# Fitting a two-helix minibinder to a Clostridium head-tail adaptor protein

The surface in question on this Clostridium head-tail adaptor protein combines a short helix, several strands and their connecting loops. The binder has 65 residues and two helices. All structures and binding outcomes here come from computation, not measurement.

Target: MYRDIMTLIAVSNDGKDPDGYPQEAEHSTEVYADKQSVKRSEFYASMQSGVNAVTVFKTRVEDFEYASYTAVNGAVYEPTRVLHQGRKYQIQRTYVNPKDSDQIELTCSDLGVVQSG

Starting binder: NLMPRLLKRQHLRNLERNIRNAEIAIRAALKATKGKSKKTREAAVAFPVKQYRRFKRLYKRVLAQ

The predicted pose of the binder on its target:
């Protein structure tokens, strides 16, 4: 049972700025989620690999799938970012436990300050 | 839980776009492989057909919520 929400963000390259130049486009979908803390050992291991894993989110696999964006050329962009309580995260790893296969775990690192543009 | 019901319209609109774009990709792949063998044409559409079926199924589930 999920007790929180998060915004899943798929990022595509089919956007244009006002001058017609390529620009990334964000496609946001709110989904039900649970936030989990990162264990101290996982934090230190992620720093050794150059990845600062901050937070793990869980959601339904089906919700993760419908948050994908399909462009007109048929390219499918899965979510790569999370917005939760005003903080933006990069999804570094996804995991589906075979024994609990309707859930997906998103191991995320903090992207820092929430900025537009 | 109340949050999925509050988001239903947004989720349906996202899925409708994905279904439509998968259909466009299927038609484009069939046009690009006109005159090729059945096996070649089936391979060319396999991915967007898989996506179309997945999103249609999920669309029906969201409608039923």
């Amino acid at each position: 049972m999920y007790r929180d929400i998060m915004t899943l963000i798929a990022v595509s390259n089919d956007g244009k700025d006002p001058d017609g130049y390529p620009q990334e486009a964000e496609h946001s979908t709110e989904v039900y989620a649970d936030k989990q803390s990162v264990k101290r050992s996982e934090f230190y291991a992620s720093m050794q690999s150059g990845v600062n894993a901050v937070t793990v989110f869980k959601t339904r696999v089906e919700d993760f799938e419908y948050a994908s964006y399909t462009a007109v050329n048929g390219a499918v962009y899965e979510p790569t970012r999370v917005l939760h309580q005003g903080r933006k995260y990069q999804i570094q790893r996804t995991y589906v436990n075979p024994k609990d296969s309707d859930q997906i775990e998103l191991t995320c690192s903090d992207l820092g300050v929430v900025q537009s543009g | 839980n109340l949050m999925p019901r509050l988001l239903k319209r947004q989720h349906l609109r996202n899925l409708e776009r994905n279904i439509r774009n998968a259909e466009i990709a299927i038609r484009a792949a069939l046009k690009a492989t006109k005159g090729k063998s059945k096996k070649t044409r089936e391979a060319a559409v396999a991915f967007p057909v898989k996506q179309y079926r997945r999103f249609k199924r999920l669309y029906k589930r969201v409608l039923a919520q």

Each step makes swaps in the binder's best version so far, the working design. At the outset, the binder cannot be placed reliably on the target.

## The two binder helices

Problem 1. With no contacts established, what does Asn1→Gln + Asn14→Ser + Asn21→Gln do?

Solution. The predicted effect is negative. Placement stays uncertain, so no contact explains the decline, and the swaps are dropped.

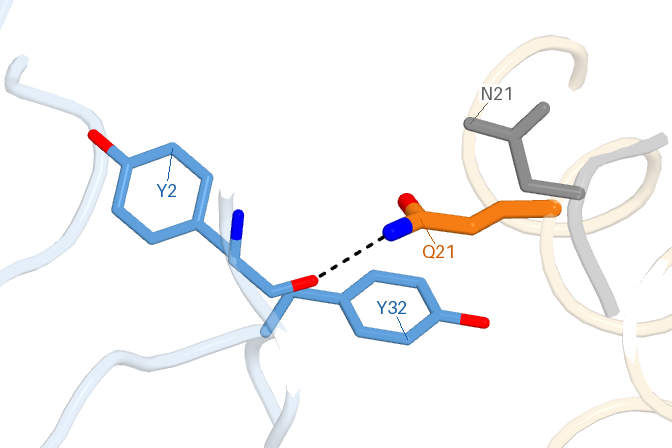
Asn21→Gln near target Tyr2 and Tyr32, with the old binder overlaid on the new pose (old side chain gray, new orange, target blue). Dashes in these pictures mark polar contacts in a single prediction; some don't hold up in repeat predictions, and the text doesn't count them.

Problem 2. From the same start, how does Pro4→Glu + Asn18→Asp + Leu63→Ala fare?

Solution. It is predicted to bind worse and is discarded. Again there is no dependable pose to interpret.

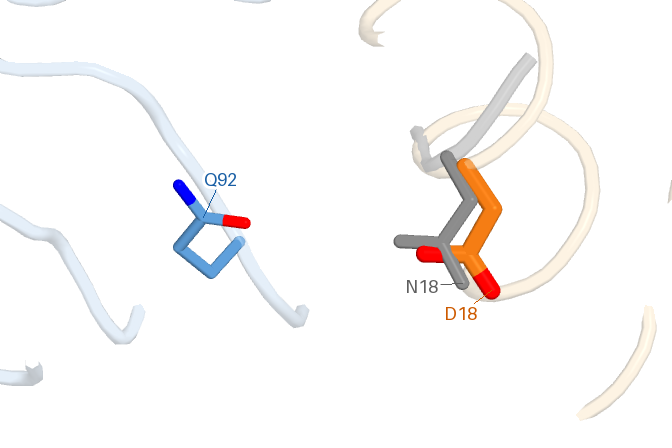
Asn18→Asp near target Gln92, with the old binder overlaid on the new pose.

Problem 3. What about Phe47→Tyr + Pro48→Tyr + Gln51→Asn, in the second helix?

Solution. The modelled interaction gets far stronger, and this becomes the working design. Tyr47 hydrogen-bonds to the backbone of target Val76, Asn51 rests against that valine, and Tyr48 covers target Gly74. The new hydroxyl, a ring over exposed glycine and the removal of a helical proline could each help, but their shares cannot be separated.

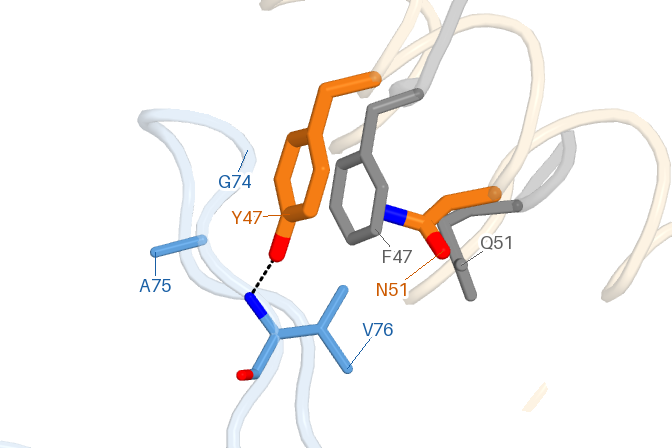
Phe47→Tyr + Gln51→Asn beside target Gly74, Ala75 and Val76.

## Around target Thr29, Glu30 and Thr70

Problem 4. Leu6, in the first helix, makes no lasting target contact. What does Leu6→Arg do?

Solution. The predicted effect is positive, and the swap stays. Arg6 forms a salt bridge with target Glu30, while binder Met3 now meets target Ile5. A long, positive side chain plausibly exploits a charge that leucine cannot.

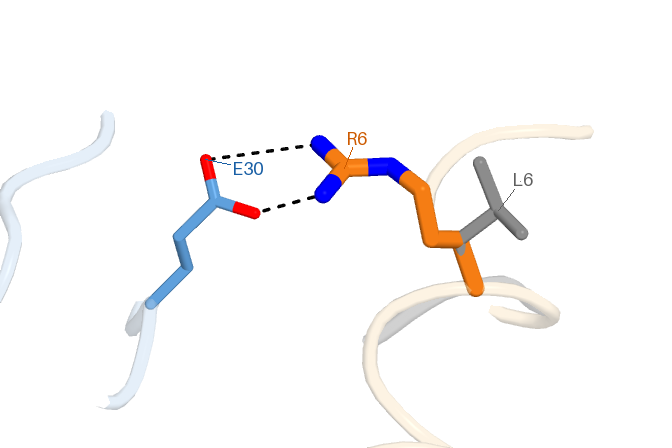
Leu6→Arg beside target Glu30.

Problem 5. Asn14 hydrogen-bonds to target Thr29 and the Tyr66 backbone. How does Asn14→Tyr fare?

Solution. Predicted binding is far worse, so Asn14 remains. The pose becomes unreliable, probably because a bulky ring cannot fit where a small amide links two target segments.

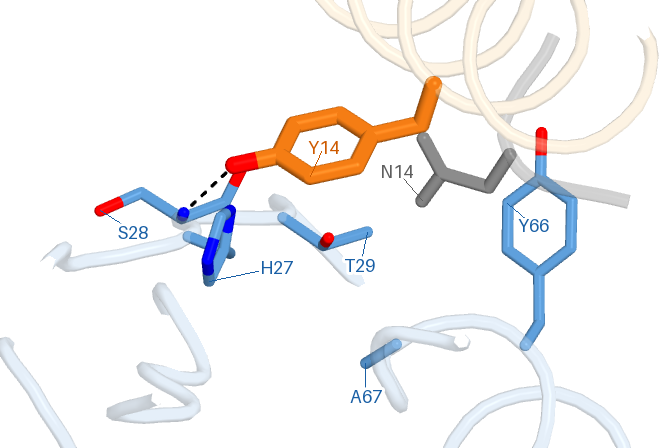
Asn14→Tyr near target Thr29 and Tyr66.

Problem 6. Leu7 lies against target Glu30, Val31 and Tyr32. Gln10 touches target Thr29 and bonds to the Glu30 backbone, and Leu58 contacts target Glu62, Glu65 and Tyr66. What follows from Leu7→Val + Gln10→Val + Leu58→Tyr?

Solution. The modelled interaction gets much weaker, and the set is rejected. No clear pose survives. Valine is shorter and lacks glutamine's amide, but no single swap can be blamed here.

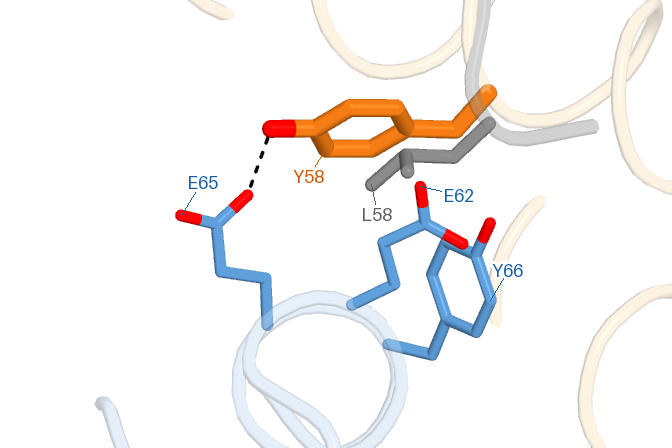
Leu58→Tyr near target Glu62, Glu65 and Tyr66.

Problem 7. Asn21 bonds to the backbone of target Thr70 and lies along Thr70, Ala71 and Val72. What does Asn21→Arg change?

Solution. Predicted binding is about level, and Asn21 stays. Arginine retains those contacts and adds a hydrogen bond to target Tyr69, perhaps offset by the cost of ordering a flexible side chain.

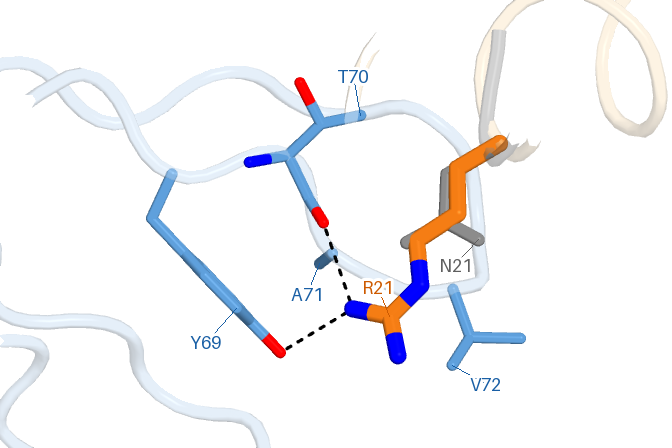
Asn21→Arg beside target Tyr69 through Val72.

## The target's helix and the loops beyond

Problem 8. Arg54, in the second helix, forms a salt bridge with target Glu65. What happens with Arg54→Phe?

Solution. The predicted effect is strongly negative, and arginine is retained. The binder loses its defined placement, likely in part because phenylalanine offers the glutamate no countercharge.

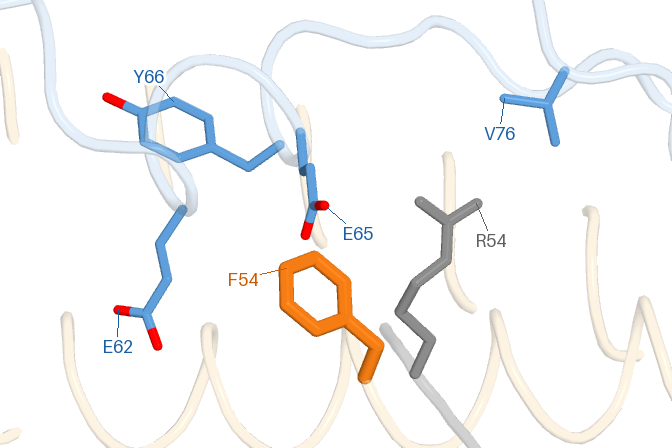
Arg54→Phe near target Glu62, Glu65, Tyr66 and Val76.

Problem 9. Leu58 sits against target Glu62, Glu65 and Tyr66. What does Leu58→Tyr do alone?

Solution. The modelled interaction weakens, so leucine stays. Tyrosine touches the same residues, but binder Phe55 leaves target Ser68, suggesting that the larger ring nudges the helix away.

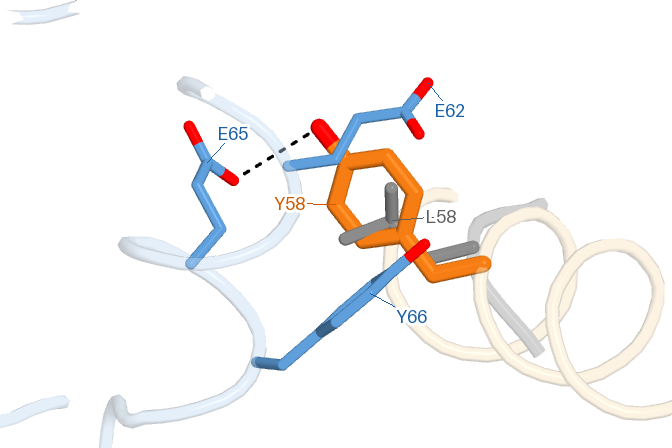
Leu58→Tyr beside target Glu62, Glu65 and Tyr66.

Problem 10. Returning to the partner of target Glu65, how does Arg54→Pro fare?

Solution. It is predicted to bind far worse and is dropped. Proline holds no target contact, and binder Phe55 and Leu58 lose target Ser68 and Glu65, respectively. Like phenylalanine, it removes the charge, and it may also distort the helix.

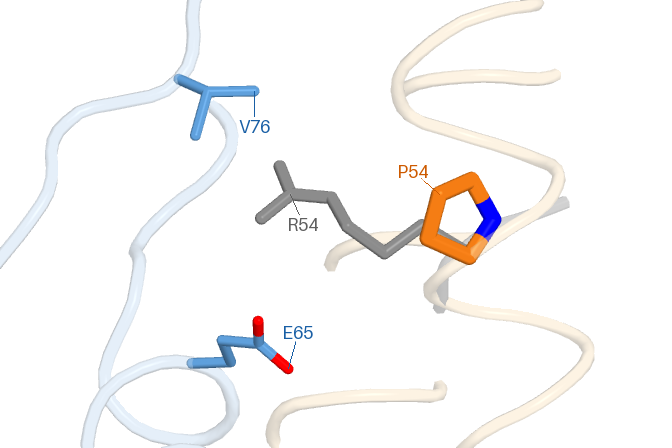
Arg54→Pro near target Glu65 and Val76.

Problem 11. Tyr48 covers target Gly74. What is the effect of Tyr48→Arg?

Solution. Modelled binding weakens sharply, and Tyr48 stays. Arginine bonds to the backbone of target Asn73, and binder Ala25 touches that residue. However, binder Asn14 and Tyr47 lose their bonds to the target backbone, and Phe55 loses target Ser68. The flat ring may seat the whole binder.

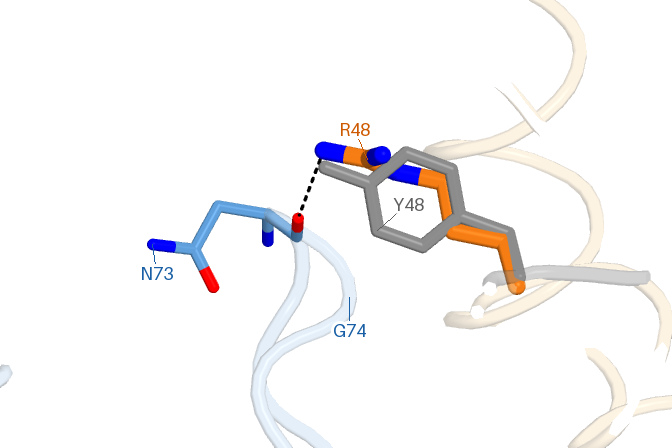
Tyr48→Arg beside target Asn73 and Gly74.

Problem 12. Leu15, in the first helix, leans on target Tyr66. What does Leu15→Ala do?

Solution. The predicted effect is negative, so the swap is rejected. Alanine seems too short to reach the ring. New hydrogen bonds, from binder Gln10 to the target Ser28 backbone and from the binder Leu58 backbone to Tyr66, do not compensate.

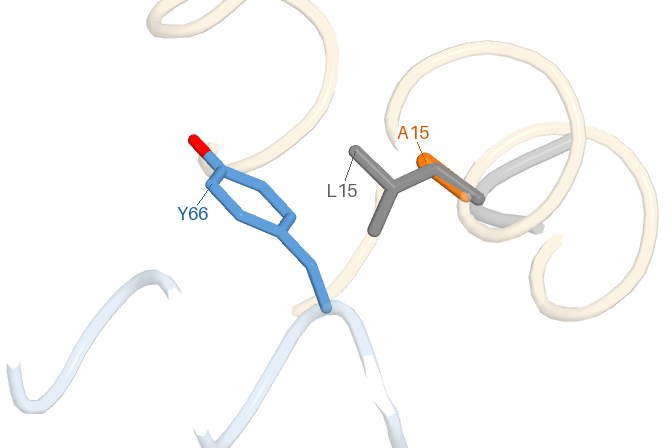
Leu15→Ala near target Tyr66.

Problem 13. Asn14 links target Thr29 and the Tyr66 backbone. What does one more methylene, Asn14→Gln, do?

Solution. The variant is predicted to bind much worse and is set aside. Glutamine keeps Thr29 but bonds to the target Ser68 backbone instead. Binder His11 gains a bond to target Tyr66, yet Arg17 and Phe55 lose target Ser68, and Arg54 loses target Glu65. As with tyrosine, extra size appears to disrupt a close fit.

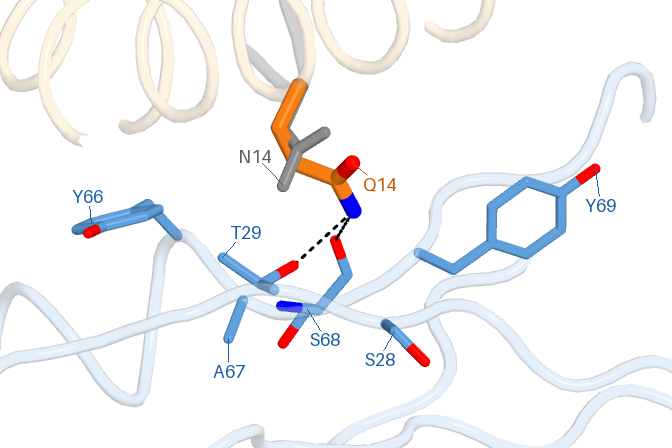
Asn14→Gln among target Thr29, Tyr66 and Ser68.

Problem 14. Leu15 contacts target Tyr66. How does Leu15→Arg compare?

Solution. The modelled interaction gets far weaker, and leucine remains. Arginine touches and hydrogen-bonds to Tyr66, but binder Phe55 loses target Ser68, despite other small gains. Together with alanine, this suggests a preference for a medium-sized nonpolar side chain.

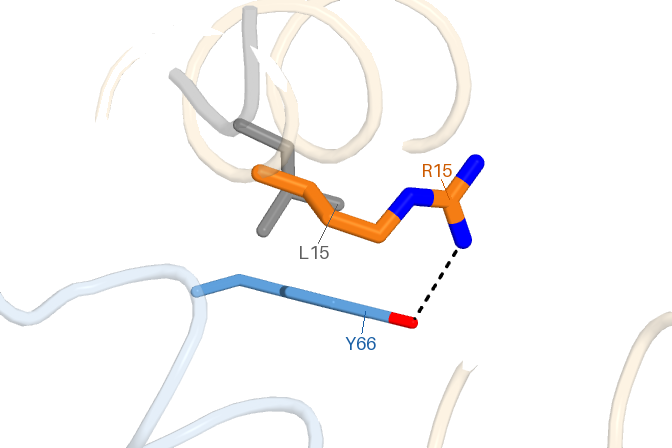
Leu15→Arg beside target Tyr66.

Problem 15. Val62, in the second helix, also touches target Tyr66. What does Val62→Leu do?

Solution. The design is predicted to bind better, and Leu62 is carried forward. It keeps the Tyr66 contact, while binder Arg54 adds a salt bridge with target Glu78. Leucine's longer reach and greater helix preference may improve the seating.

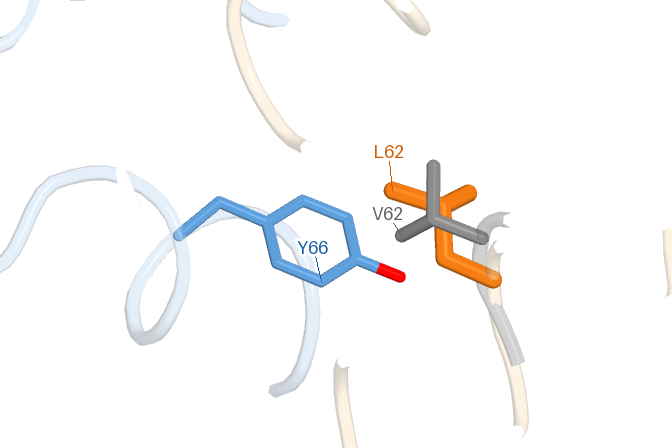
Val62→Leu beside target Tyr66.

## Target Ile5, Val76 and the flanks of the helix

Problem 16. Met3 rests against target Ile5. What follows from Met3→Tyr?

Solution. The predicted effect is neutral, so Met3 stays. Tyrosine makes the same contact, suggesting that either large side chain serves.

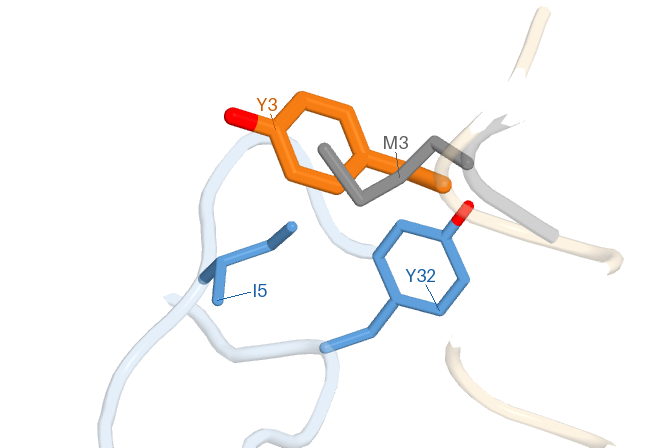
Met3→Tyr near target Ile5 and Tyr32.

Problem 17. Asn51 touches target Val76. What does Asn51→Trp do?

Solution. The modelled interaction is essentially unchanged, and Asn51 is kept. Tryptophan and binder Tyr47 both lie against Val76, but binder Arg54 loses target Glu78. Gain and loss may cancel.

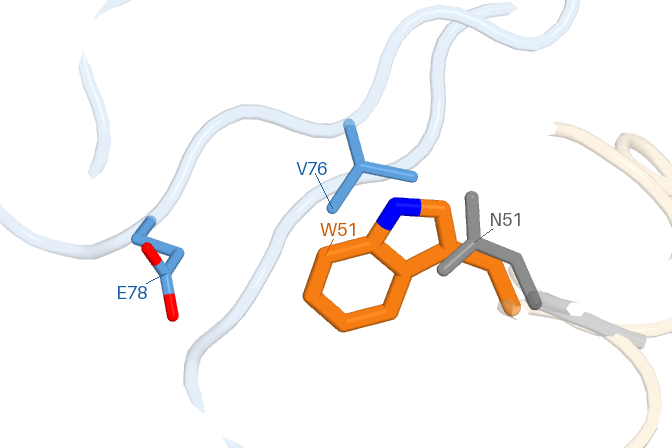
Asn51→Trp beside target Val76 and Glu78.

Problem 18. Leu15 touches target Tyr66, Arg17 bonds to the target Ser68 backbone and lies against Tyr69, and Arg61 pairs with target Glu62. How does Leu15→Ala + Arg17→Trp + Arg61→Thr fare?

Solution. Predicted binding falls steeply, and all three are discarded. The pose is no longer reliable. Leu15→Ala is unfavorable alone, but the other swaps' individual costs are unknown.

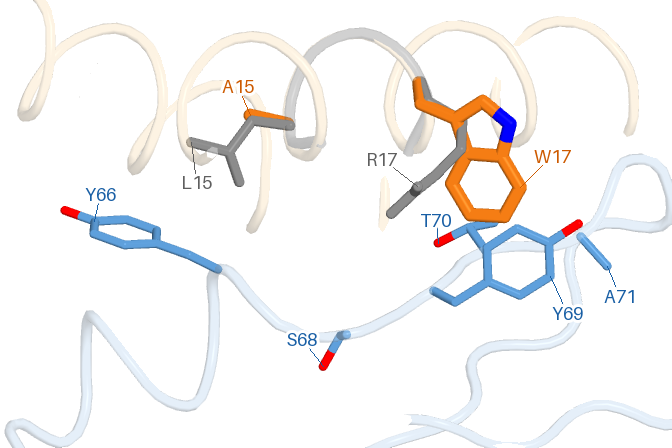
Leu15→Ala + Arg17→Trp near target Tyr66, Ser68 and Tyr69, with the variant overlaid on the earlier pose.

Problem 19. Arg61 forms a salt bridge with target Glu62. What does Arg61→Ile do?

Solution. Predicted binding holds about steady, and the working design stands. Isoleucine makes no persistent target contact, so this bridge appears to contribute little.

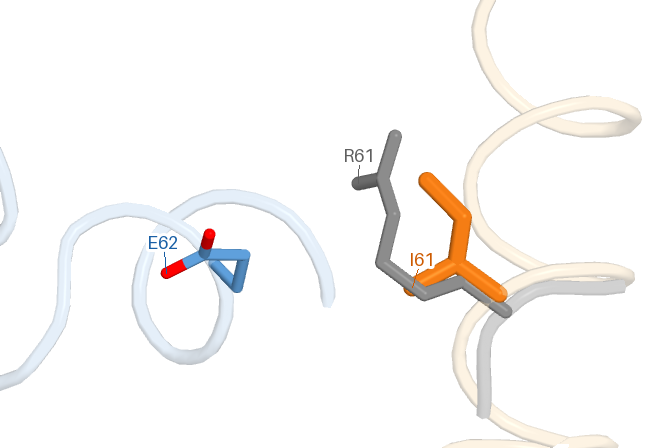
Arg61→Ile near target Glu62.

## The whole interface

The best design carries Leu6→Arg + Phe47→Tyr + Pro48→Tyr + Gln51→Asn + Val62→Leu. It has a confidently modelled interface and is predicted to bind far better than the start.

Final binder: NLMPRRLKRQHLRNLERNIRNAEIAIRAALKATKGKSKKTREAAVAYYVKNYRRFKRLYKRLLAQ

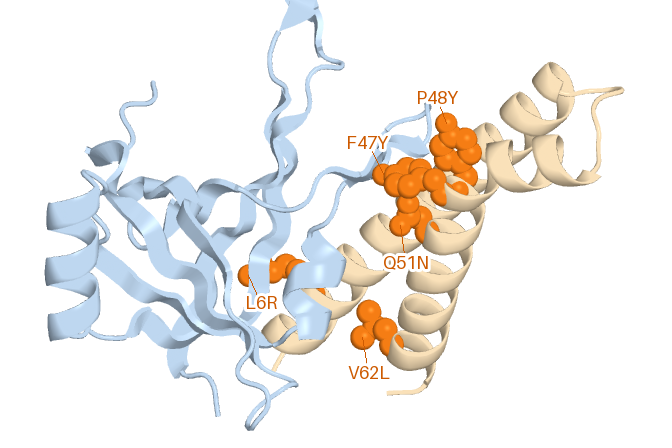
The final complex, with the target pale blue, the binder pale orange and side chains that differ from the start as orange spheres.

Around target Tyr66, the predictions favor leucines at binder positions 15, 58 and 62. They favor compact Asn14 between target Thr29 and the Tyr66 backbone, and positive Arg54 facing target Glu65 and Glu78. Binder Arg17, Asn18 and Asn21 bond to the target backbone at Ser68 and Thr70, while Tyr48 covers target Gly74 and Tyr47 bonds to the Val76 backbone. Arginine is also favored at position 6, although its bridge to target Glu30 is not evident in the final model.

Binder positions 3, 21, 51 and 61 tolerate the single swaps tried. The predictions argue against enlarging Asn14 or Leu58, shrinking or charging Leu15, removing Arg54's charge, or trading Tyr48's ring for arginine. Loss of the contact between binder Phe55 and target Ser68 repeatedly accompanies weaker predicted binding, so an extra hydrogen bond is best sought where it leaves the surrounding fit intact.